Reading a Nanobody Interface on a Charged Helix and Its Neighboring Loops

A binder for this site has to satisfy two kinds of chemistry at once. One part of the surface is a helix whose exposed side chains carry both positive and negative charges, so a group that suits one residue may repel the next. Beside it lie loops with small, mostly uncharged residues, where exposed backbone offers hydrogen bonds and shallow nonpolar patches offer a little packing. The target is the ribonuclease P protein component from a betaproteobacterium, part of the enzyme that trims the leading end of precursor transfer RNAs. The structures and outcomes below were all computed by a predictive model, and none was measured.

The target sequence is: MPKSHRLRKANEFSSVIQFKCSASSEFLQIFAKPNNLAHSRLGLIVASKIEQLAAKRNRVKRLLRELFREQQRDLAGLDMVVRLRRPVIRDDSSRMIDEARALMLQLQRCCG

The binder is a nanobody, numbered here sequentially along its chain, and its starting sequence is: EVQLVESGGGQVETGGSLRLSCQASGSLSSLYNMAWFRQRPGKEREFVATIAIRTGFATYGSSVKGRFTISRDNAKSTVYLQMNSLKPEDTAVYYCYAGLEDSESWGQGTQVTVSS

Predicted structure:
């Protein structure tokens, strides 16, 4: 996933969160905002308070970035912030990804 | 690589309409989205509209929302920009954009001039 497709600065995250377009699932909360860019961008909040092992945090981030890269054909012009709400064990990974996919589609309608 | 060819630019009176076209060719399987940007005289290039190729989901810059519509014809690998209620401040070179997995591609641009 290119660097231009990532949110990096705290004010970018805050701007998306404050836009009031969001949805939640068991594992995730996703926020979205139109961004005036040709492509969509992804910000991830995977707090050590939620997942204490760095390797597991990095795995969650990688899975979500891989999903977002695949979803670029379905997404355009949205900044999205994905926040992990609880730890993800191996058996839950596919369910977390299914949740993320469904929430991303739901939020397109909210922001479109 | 993806090549983009714009057409449909020209001169029109305030309040008029134009339809821009952008046809994509080349390695289209890597294509994620297409978009329009414009560069007004003396200004930086700015976002106009974008469309996701697979779903048709579209977003717009605030200055054109409600007046411009981006659409696609996937069978022709073509994206359109319908520009209605044109104003003199819409005068610009309009550029087609294609987003790919690791890169982007730009068209040569087409001039749109809106006279008073």
């Amino acid at each position: 996933m290119p660097k231009s497709h990532r949110l990096r600065k705290a004010n970018e995250f805050s701007s998306v969160i404050q836009f009031k377009c969001s949805a939640s699932s068991e594992f995730l909360q996703i926020f979205a905002k139109p961004n005036n860019l040709a492509h969509s961008r992804l910000g991830l909040i995977v707090a050590s308070k939620i997942e204490q092992l760095a390797a597991k945090r990095n795995r969650v981030k990688r899975l979500l970035r891989e999903l977002f890269r695949e979803q670029q054909r379905d997404l355009a012009g949205l900044d999205m912030v994905v926040r992990l709400r609880r730890p993800v064990i191996r058996d839950d990974s596919s369910r977390m990804i299914d949740e993320a996919r469904a929430l991303m589609l739901q939020l397109q309608r909210c922001c479109g | 690589e993806v090549q983009l060819v714009e057409s449909g630019g020209g001169q029109v009176e305030t309040g008029g309409s134009l339809r821009l076209s952008c046809q994509a060719s080349g390695s289209l399987s890597s294509l994620y989205n297409m978009a329009w940007f414009r560069q007004r005289p003396g200004k930086e290039r700015e976002f106009v509209a974008t469309i996701a190729i697979r779903t048709g989901f579209a977003t717009y810059g605030s200055s054109v929302k409600g007046r411009f519509t981006i659409s696609r014809d996937n069978a022709k690998s073509t994206v359109y920009l319908q520009m209605n209620s044109l104003k003199p401040e819409d005068t610009a070179v309009y550029y087609c954009y294609a987003g790919l997995e690791d890169s982007e591609s730009w068209g040569q641009g087409t001039q749109v001039t809106v006279s008073s």

In the starting complex, the binder's first loop (CDR1) placed Y32 against the target's Q72 and R73, while N33 hydrogen-bonded to the backbone of the target's A38. The second loop (CDR2) supplied T50, which also bonded to the A38 backbone, R54, which formed a salt bridge with the target's D74, and T55, which bonded to the D74 backbone. F57 and T59 reached toward the target's L78 and G77, and the framework residue F47 lay against its N36 and L37.

The first mutant carried N33L, in the middle of the CDR1 contact. Its predicted binding was stronger than that of the starting sequence, and it became the parent sequence. N33 had used its side chain to hydrogen-bond to the A38 backbone; L33 gave up that bond and instead packed against the target's A38 and H39. A likely reason is that a nonpolar side chain suits the nonpolar surface of alanine better than an amide does.

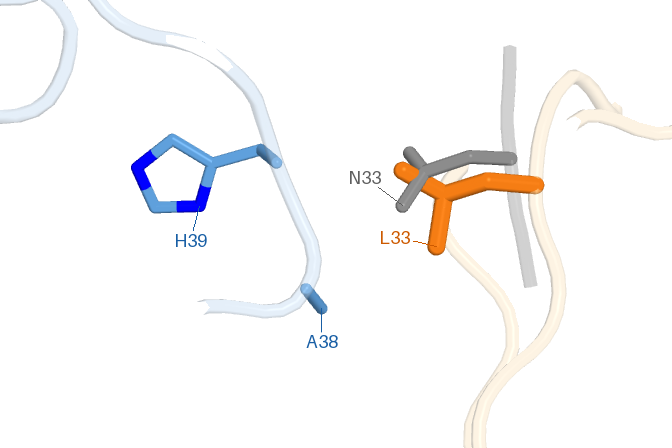
N33L in close-up, with the old side chain in gray, the new one in orange and the target's A38 and H39 in blue. In every panel, a dashed line is a polar contact in that particular model; only those that persist from model to model count as bonds in the text.

The next swap was T55S, in CDR2 facing the target's helix. This mutant was predicted to bind more tightly than its parent and replaced it. T55 and S55 made the same listed contacts, a side-chain hydrogen bond to the D74 backbone and packing on D74. Nearby, the binder's R54 gained packing on R73, while F57 lost its contact with L75. Serine keeps threonine's hydroxyl and drops a methyl group, but the contacts do not show why that should help.

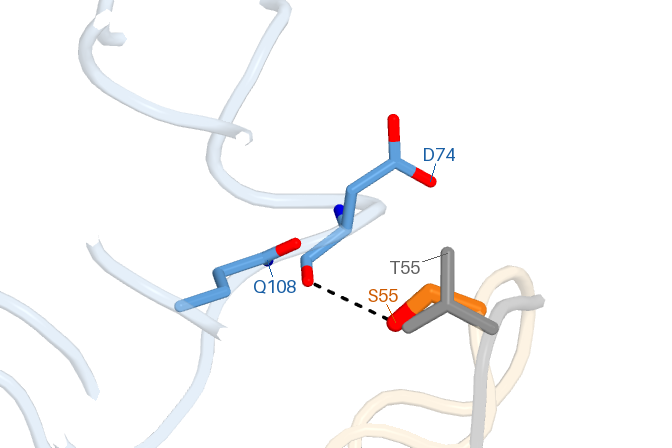
T55S in close-up, with the target's D74 and Q108 drawn.

L31S changed the CDR1 residue just before Y32. Computed binding went down sharply, and the parent sequence stayed as it was. L31 had made only marginal contact with the target's R73, and with S31 the model no longer placed the binder with confidence. So slight a contact cannot account for so large a drop. Leucine's nonpolar bulk may matter within the binder itself, though the contacts cannot confirm this.

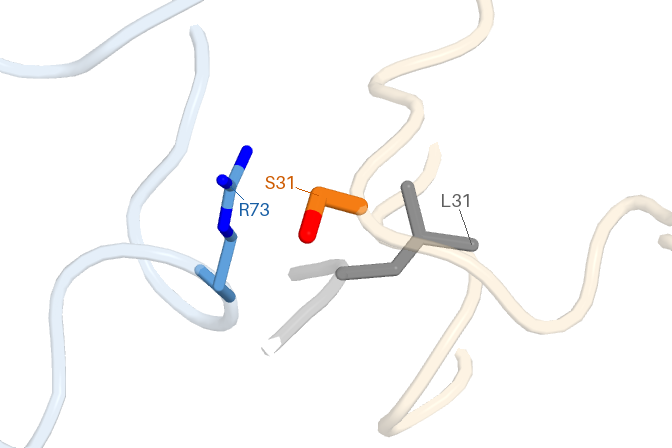
L31S in close-up, with the target's R73 drawn.

I51W put a much larger side chain at the start of CDR2. The mutant ranked far lower than the parent sequence, which was kept. I51 had only skimmed the target's A76, and W51 left the model without a trustworthy placement. The likeliest explanation is size: indole is far bulkier than isoleucine's side chain, and the space here may not admit it.

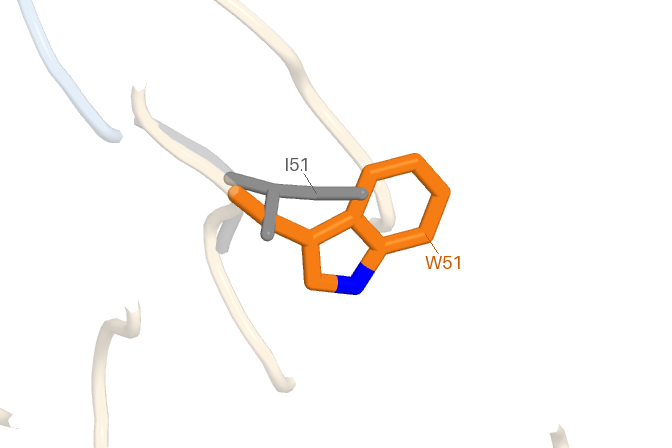
I51W in close-up, with the new side chain laid onto the earlier design's pose and no target residue near enough to draw.

In Y32H, the CDR1 tyrosine that packed on the target's R73 became histidine. The modelled interaction got much weaker, so the parent sequence was retained. The packing on R73 could no longer be relied on, because the predicted complex lost its confident arrangement. Histidine is aromatic too, but its ring is smaller and more polar, which probably makes it a poorer partner for arginine's long side chain.

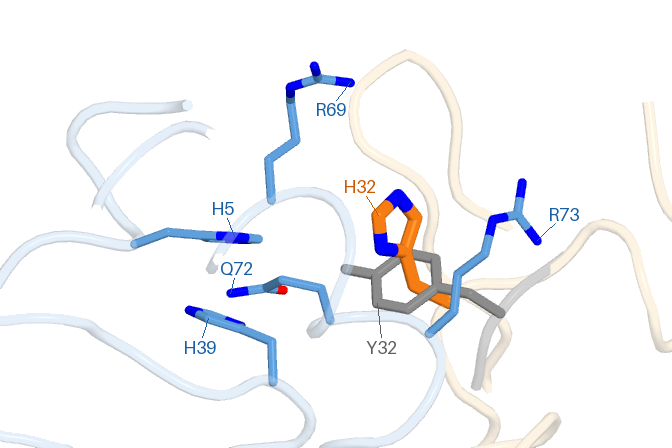
Y32H in close-up, laid onto the earlier design's pose, with the target's H5, H39, R69, Q72 and R73 drawn.

S29E introduced a negative charge near the front of CDR1. Predicted binding was essentially unchanged, and the swap was not carried forward. Glutamate might be expected to attract the target's R73, yet S29 and E29 alike made only glancing contact with it. The new charge was probably not close enough to count for much.

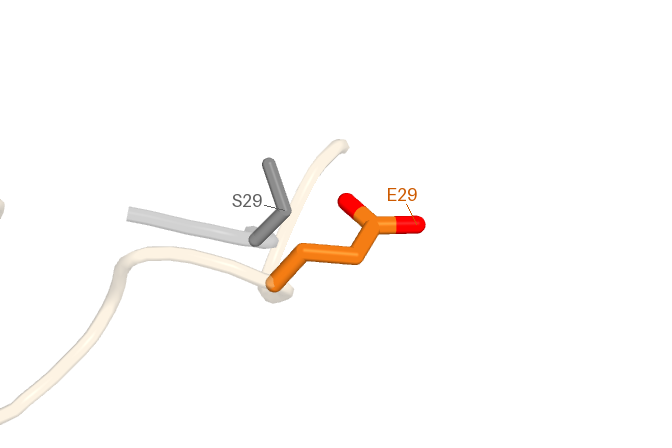
S29E in close-up, with no target residue near enough to draw.

T50Y enlarged a CDR2 residue that sat against the target's loops. The mutant was predicted to bind far more weakly, and the parent sequence stood. T50 had hydrogen-bonded through its side chain to the A38 backbone while packing on A38 and A76. With Y50, no dependable arrangement was predicted. Tyrosine also has a hydroxyl, so the difference more likely lies in its added bulk.

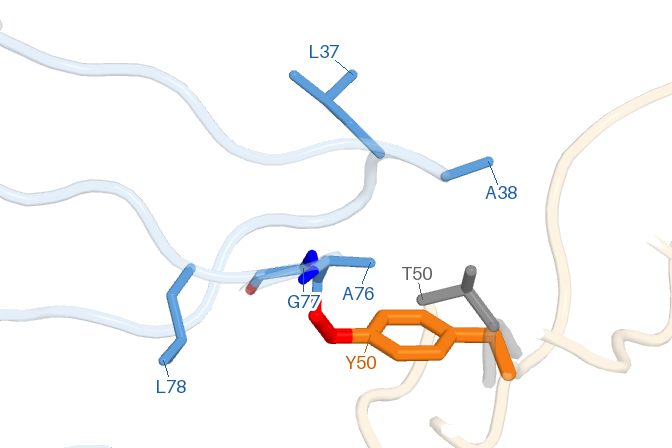
T50Y in close-up, with the target's L37, A38, A76, G77 and L78 drawn.

S55P returned to the position that faces D74. Computed binding fell a long way, and S55 was kept. S55 had bonded to the D74 backbone through its side chain and packed on the same residue; P55 gave no reliable pose. Proline has no hydroxyl, so it cannot make that side-chain hydrogen bond, and this may be a large part of the loss.

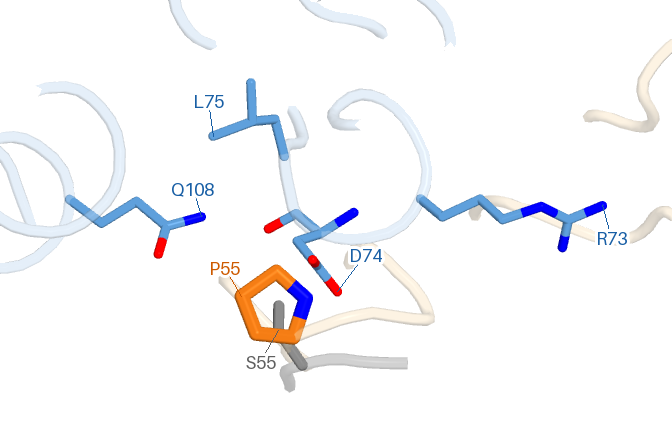
S55P in close-up, laid onto the earlier design's pose, with the target's R73, D74, L75 and Q108 drawn.

L33W replaced the leucine brought in by the first mutant. It ranked higher than the parent sequence and took its place. L33 had packed on the target's A38 and H39. W33 packed on H5, H39, Q72 and A76, and its side chain hydrogen-bonded to the backbone of Q72 and L75. The framework residues F37 and F47 lost their packing on A38. Tryptophan joins a broad nonpolar surface to a polar N–H group, a combination that seems to suit this mixed surface.

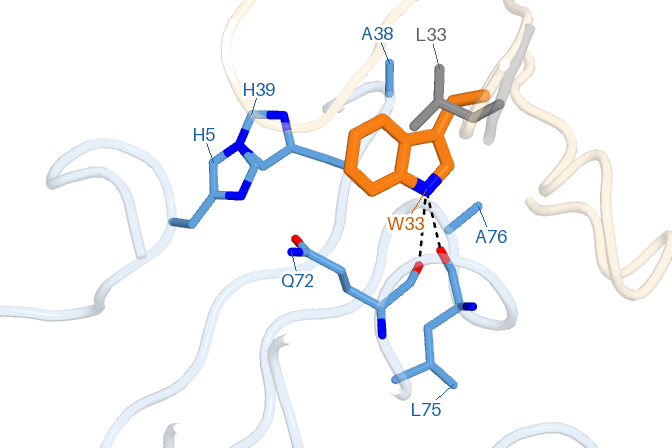
L33W in close-up, with the target's H5, A38, H39, Q72, L75 and A76 drawn.

T59Q lengthened a polar side chain at the far end of CDR2. Predicted binding was stronger, and the mutant became the new parent sequence. T59 had bonded to the A76 backbone and packed on G77 and L78. Q59 packed on all three of those target residues and hydrogen-bonded to the backbone of C111, while F57 lost contacts with L78 and G112. The longer amide side chain probably helps by reaching more of the surface while staying polar.

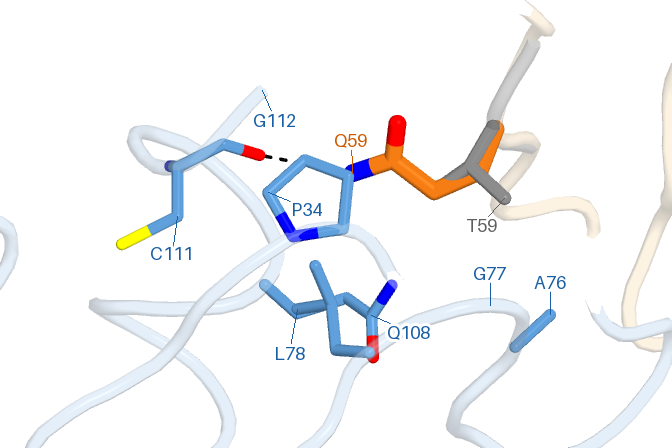
T59Q in close-up, with the target's P34, A76, G77, L78, Q108, C111 and G112 drawn.

R54K exchanged one positively charged residue for another. Even so, the modelled interaction became far weaker, and R54 stayed. R54 had formed a salt bridge with D74 and packed on R73, despite the like charge there. K54 left no confident placement of the binder. Positive charge alone was evidently not enough in the model; arginine's larger, flatter charged group may be what lysine fails to replace.

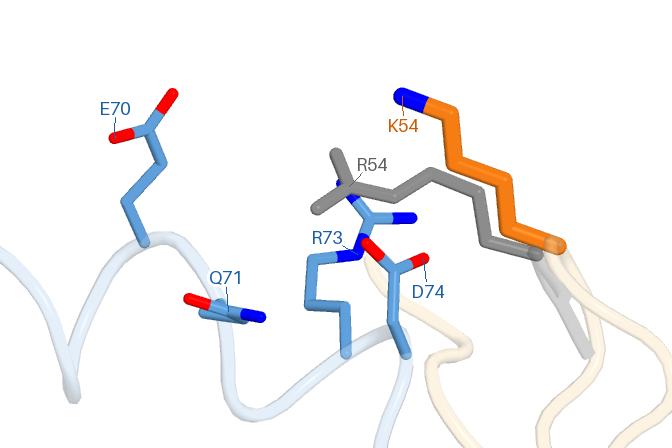
R54K in close-up, laid onto the earlier design's pose, with the target's E70, Q71, R73 and D74 drawn.

Y32L tested a nonaromatic side chain against R73. The mutant was predicted to bind more weakly than the parent sequence, which was kept. L32 still packed on R73. Elsewhere, R54 gained a salt bridge with E70 and F57 gained packing on L75 and A76, but W33 lost A38, and Q59 lost A76 and L78. Leucine's lack of an aromatic ring may explain part of the deficit.

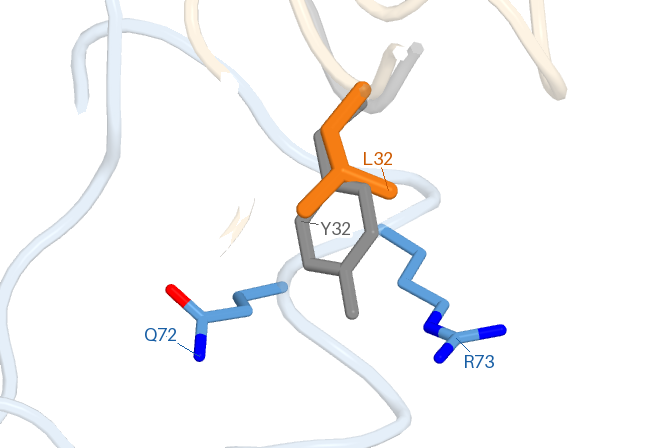
Y32L in close-up, with the target's Q72 and R73 drawn.

Y32W kept an aromatic ring at the same position and made it larger. It ranked level with the parent sequence, so nothing was carried forward. W32 packed on Q72 as well as R73, while Q59 gained P34 and lost A76. A large aromatic side chain appears to be acceptable here, whether tyrosine or tryptophan.

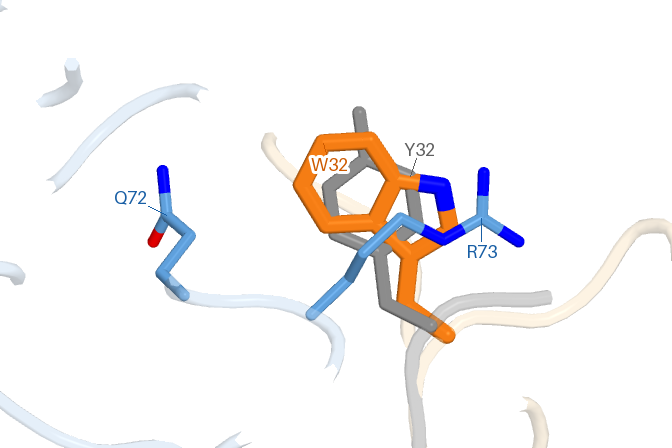
Y32W in close-up, with the target's Q72 and R73 drawn.

T50M placed a long, flexible, nonpolar side chain where T50 met the target's loops. Computed binding dropped steeply, and the parent sequence was unchanged. The hydrogen bond to the A38 backbone and the packing on A38 and A76 gave way to an uncertain pose. Like tyrosine, methionine is bulkier than threonine, so limited room could explain both results.

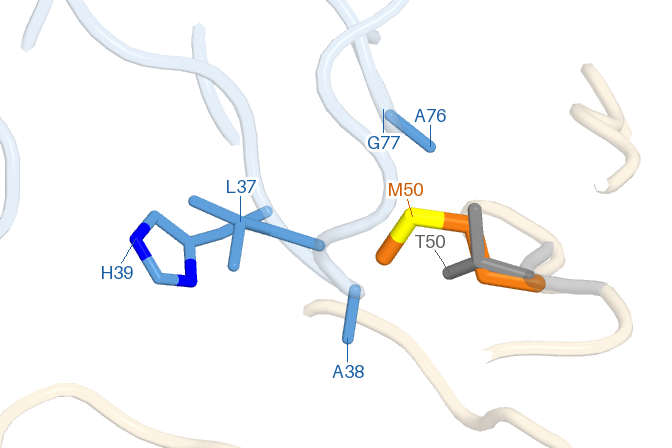
T50M in close-up, laid onto the earlier design's pose, with the target's L37, A38, H39, A76 and G77 drawn.

W33S cut the CDR1 tryptophan down to a small polar residue. The mutant was predicted to bind much more weakly, and W33 was retained. W33 had packed on H5, A38, H39, Q72 and A76 and bonded to the L75 backbone. S33 kept only a hydrogen bond to the A38 backbone, although Y32 gained H5 and H39, and F37 gained A38. The loss of broad nonpolar surface is the likely cause.

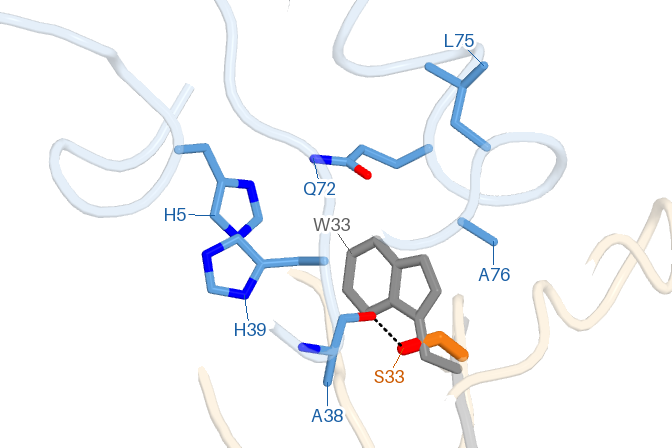
W33S in close-up, with the target's H5, A38, H39, Q72, L75 and A76 drawn.

E101D shortened an acidic side chain in the third loop (CDR3). Predicted binding stayed about the same, and E101 was kept. E101 had lain at the margin of the target's P2, H5, R69 and Q72, and D101 came only slightly near P2. With contacts so light on both sides of the swap, little change is unsurprising.

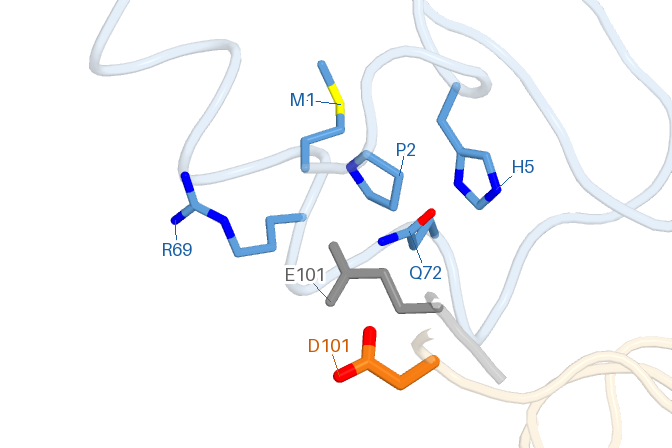
E101D in close-up, with the target's M1, P2, H5, R69 and Q72 drawn.

The best design overall was therefore the parent sequence carrying N33W, T55S and T59Q, predicted to bind far more tightly than the starting sequence: EVQLVESGGGQVETGGSLRLSCQASGSLSSLYWMAWFRQRPGKEREFVATIAIRSGFAQYGSSVKGRFTISRDNAKSTVYLQMNSLKPEDTAVYYCYAGLEDSESWGQGTQVTVSS

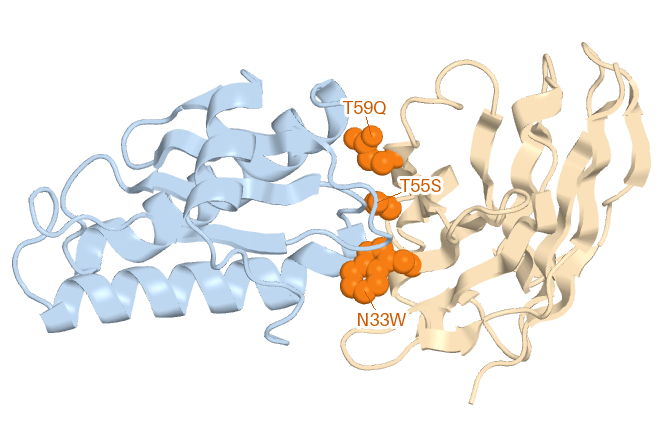
The whole final complex, with the target in pale blue, the binder in pale orange and the side chains that differ from the start as orange spheres.

For this target, the predictions favor a broad aromatic residue at binder position 33, where tryptophan ranked above leucine, leucine above asparagine, and serine far below tryptophan. Position 32 calls for a large aromatic against R73: tyrosine and tryptophan were equivalent, leucine was worse and histidine much worse. Position 54 favors arginine, beside D74, over lysine. Position 55 favors a small hydroxyl side chain, serine over threonine, and disfavors proline. Position 50 favors compact threonine over tyrosine or methionine, and position 59 favors glutamine, long and polar, over threonine. Single swaps also advise against serine at 31 and tryptophan at 51, though the contacts explain these less well. Positions 29 and 101, at the margin, appeared tolerant of the one swap tried at each. In short, the predictions favor broad aromatic surface beside the loops, arginine and a small hydroxyl at D74, and no added bulk where the fit already seems close.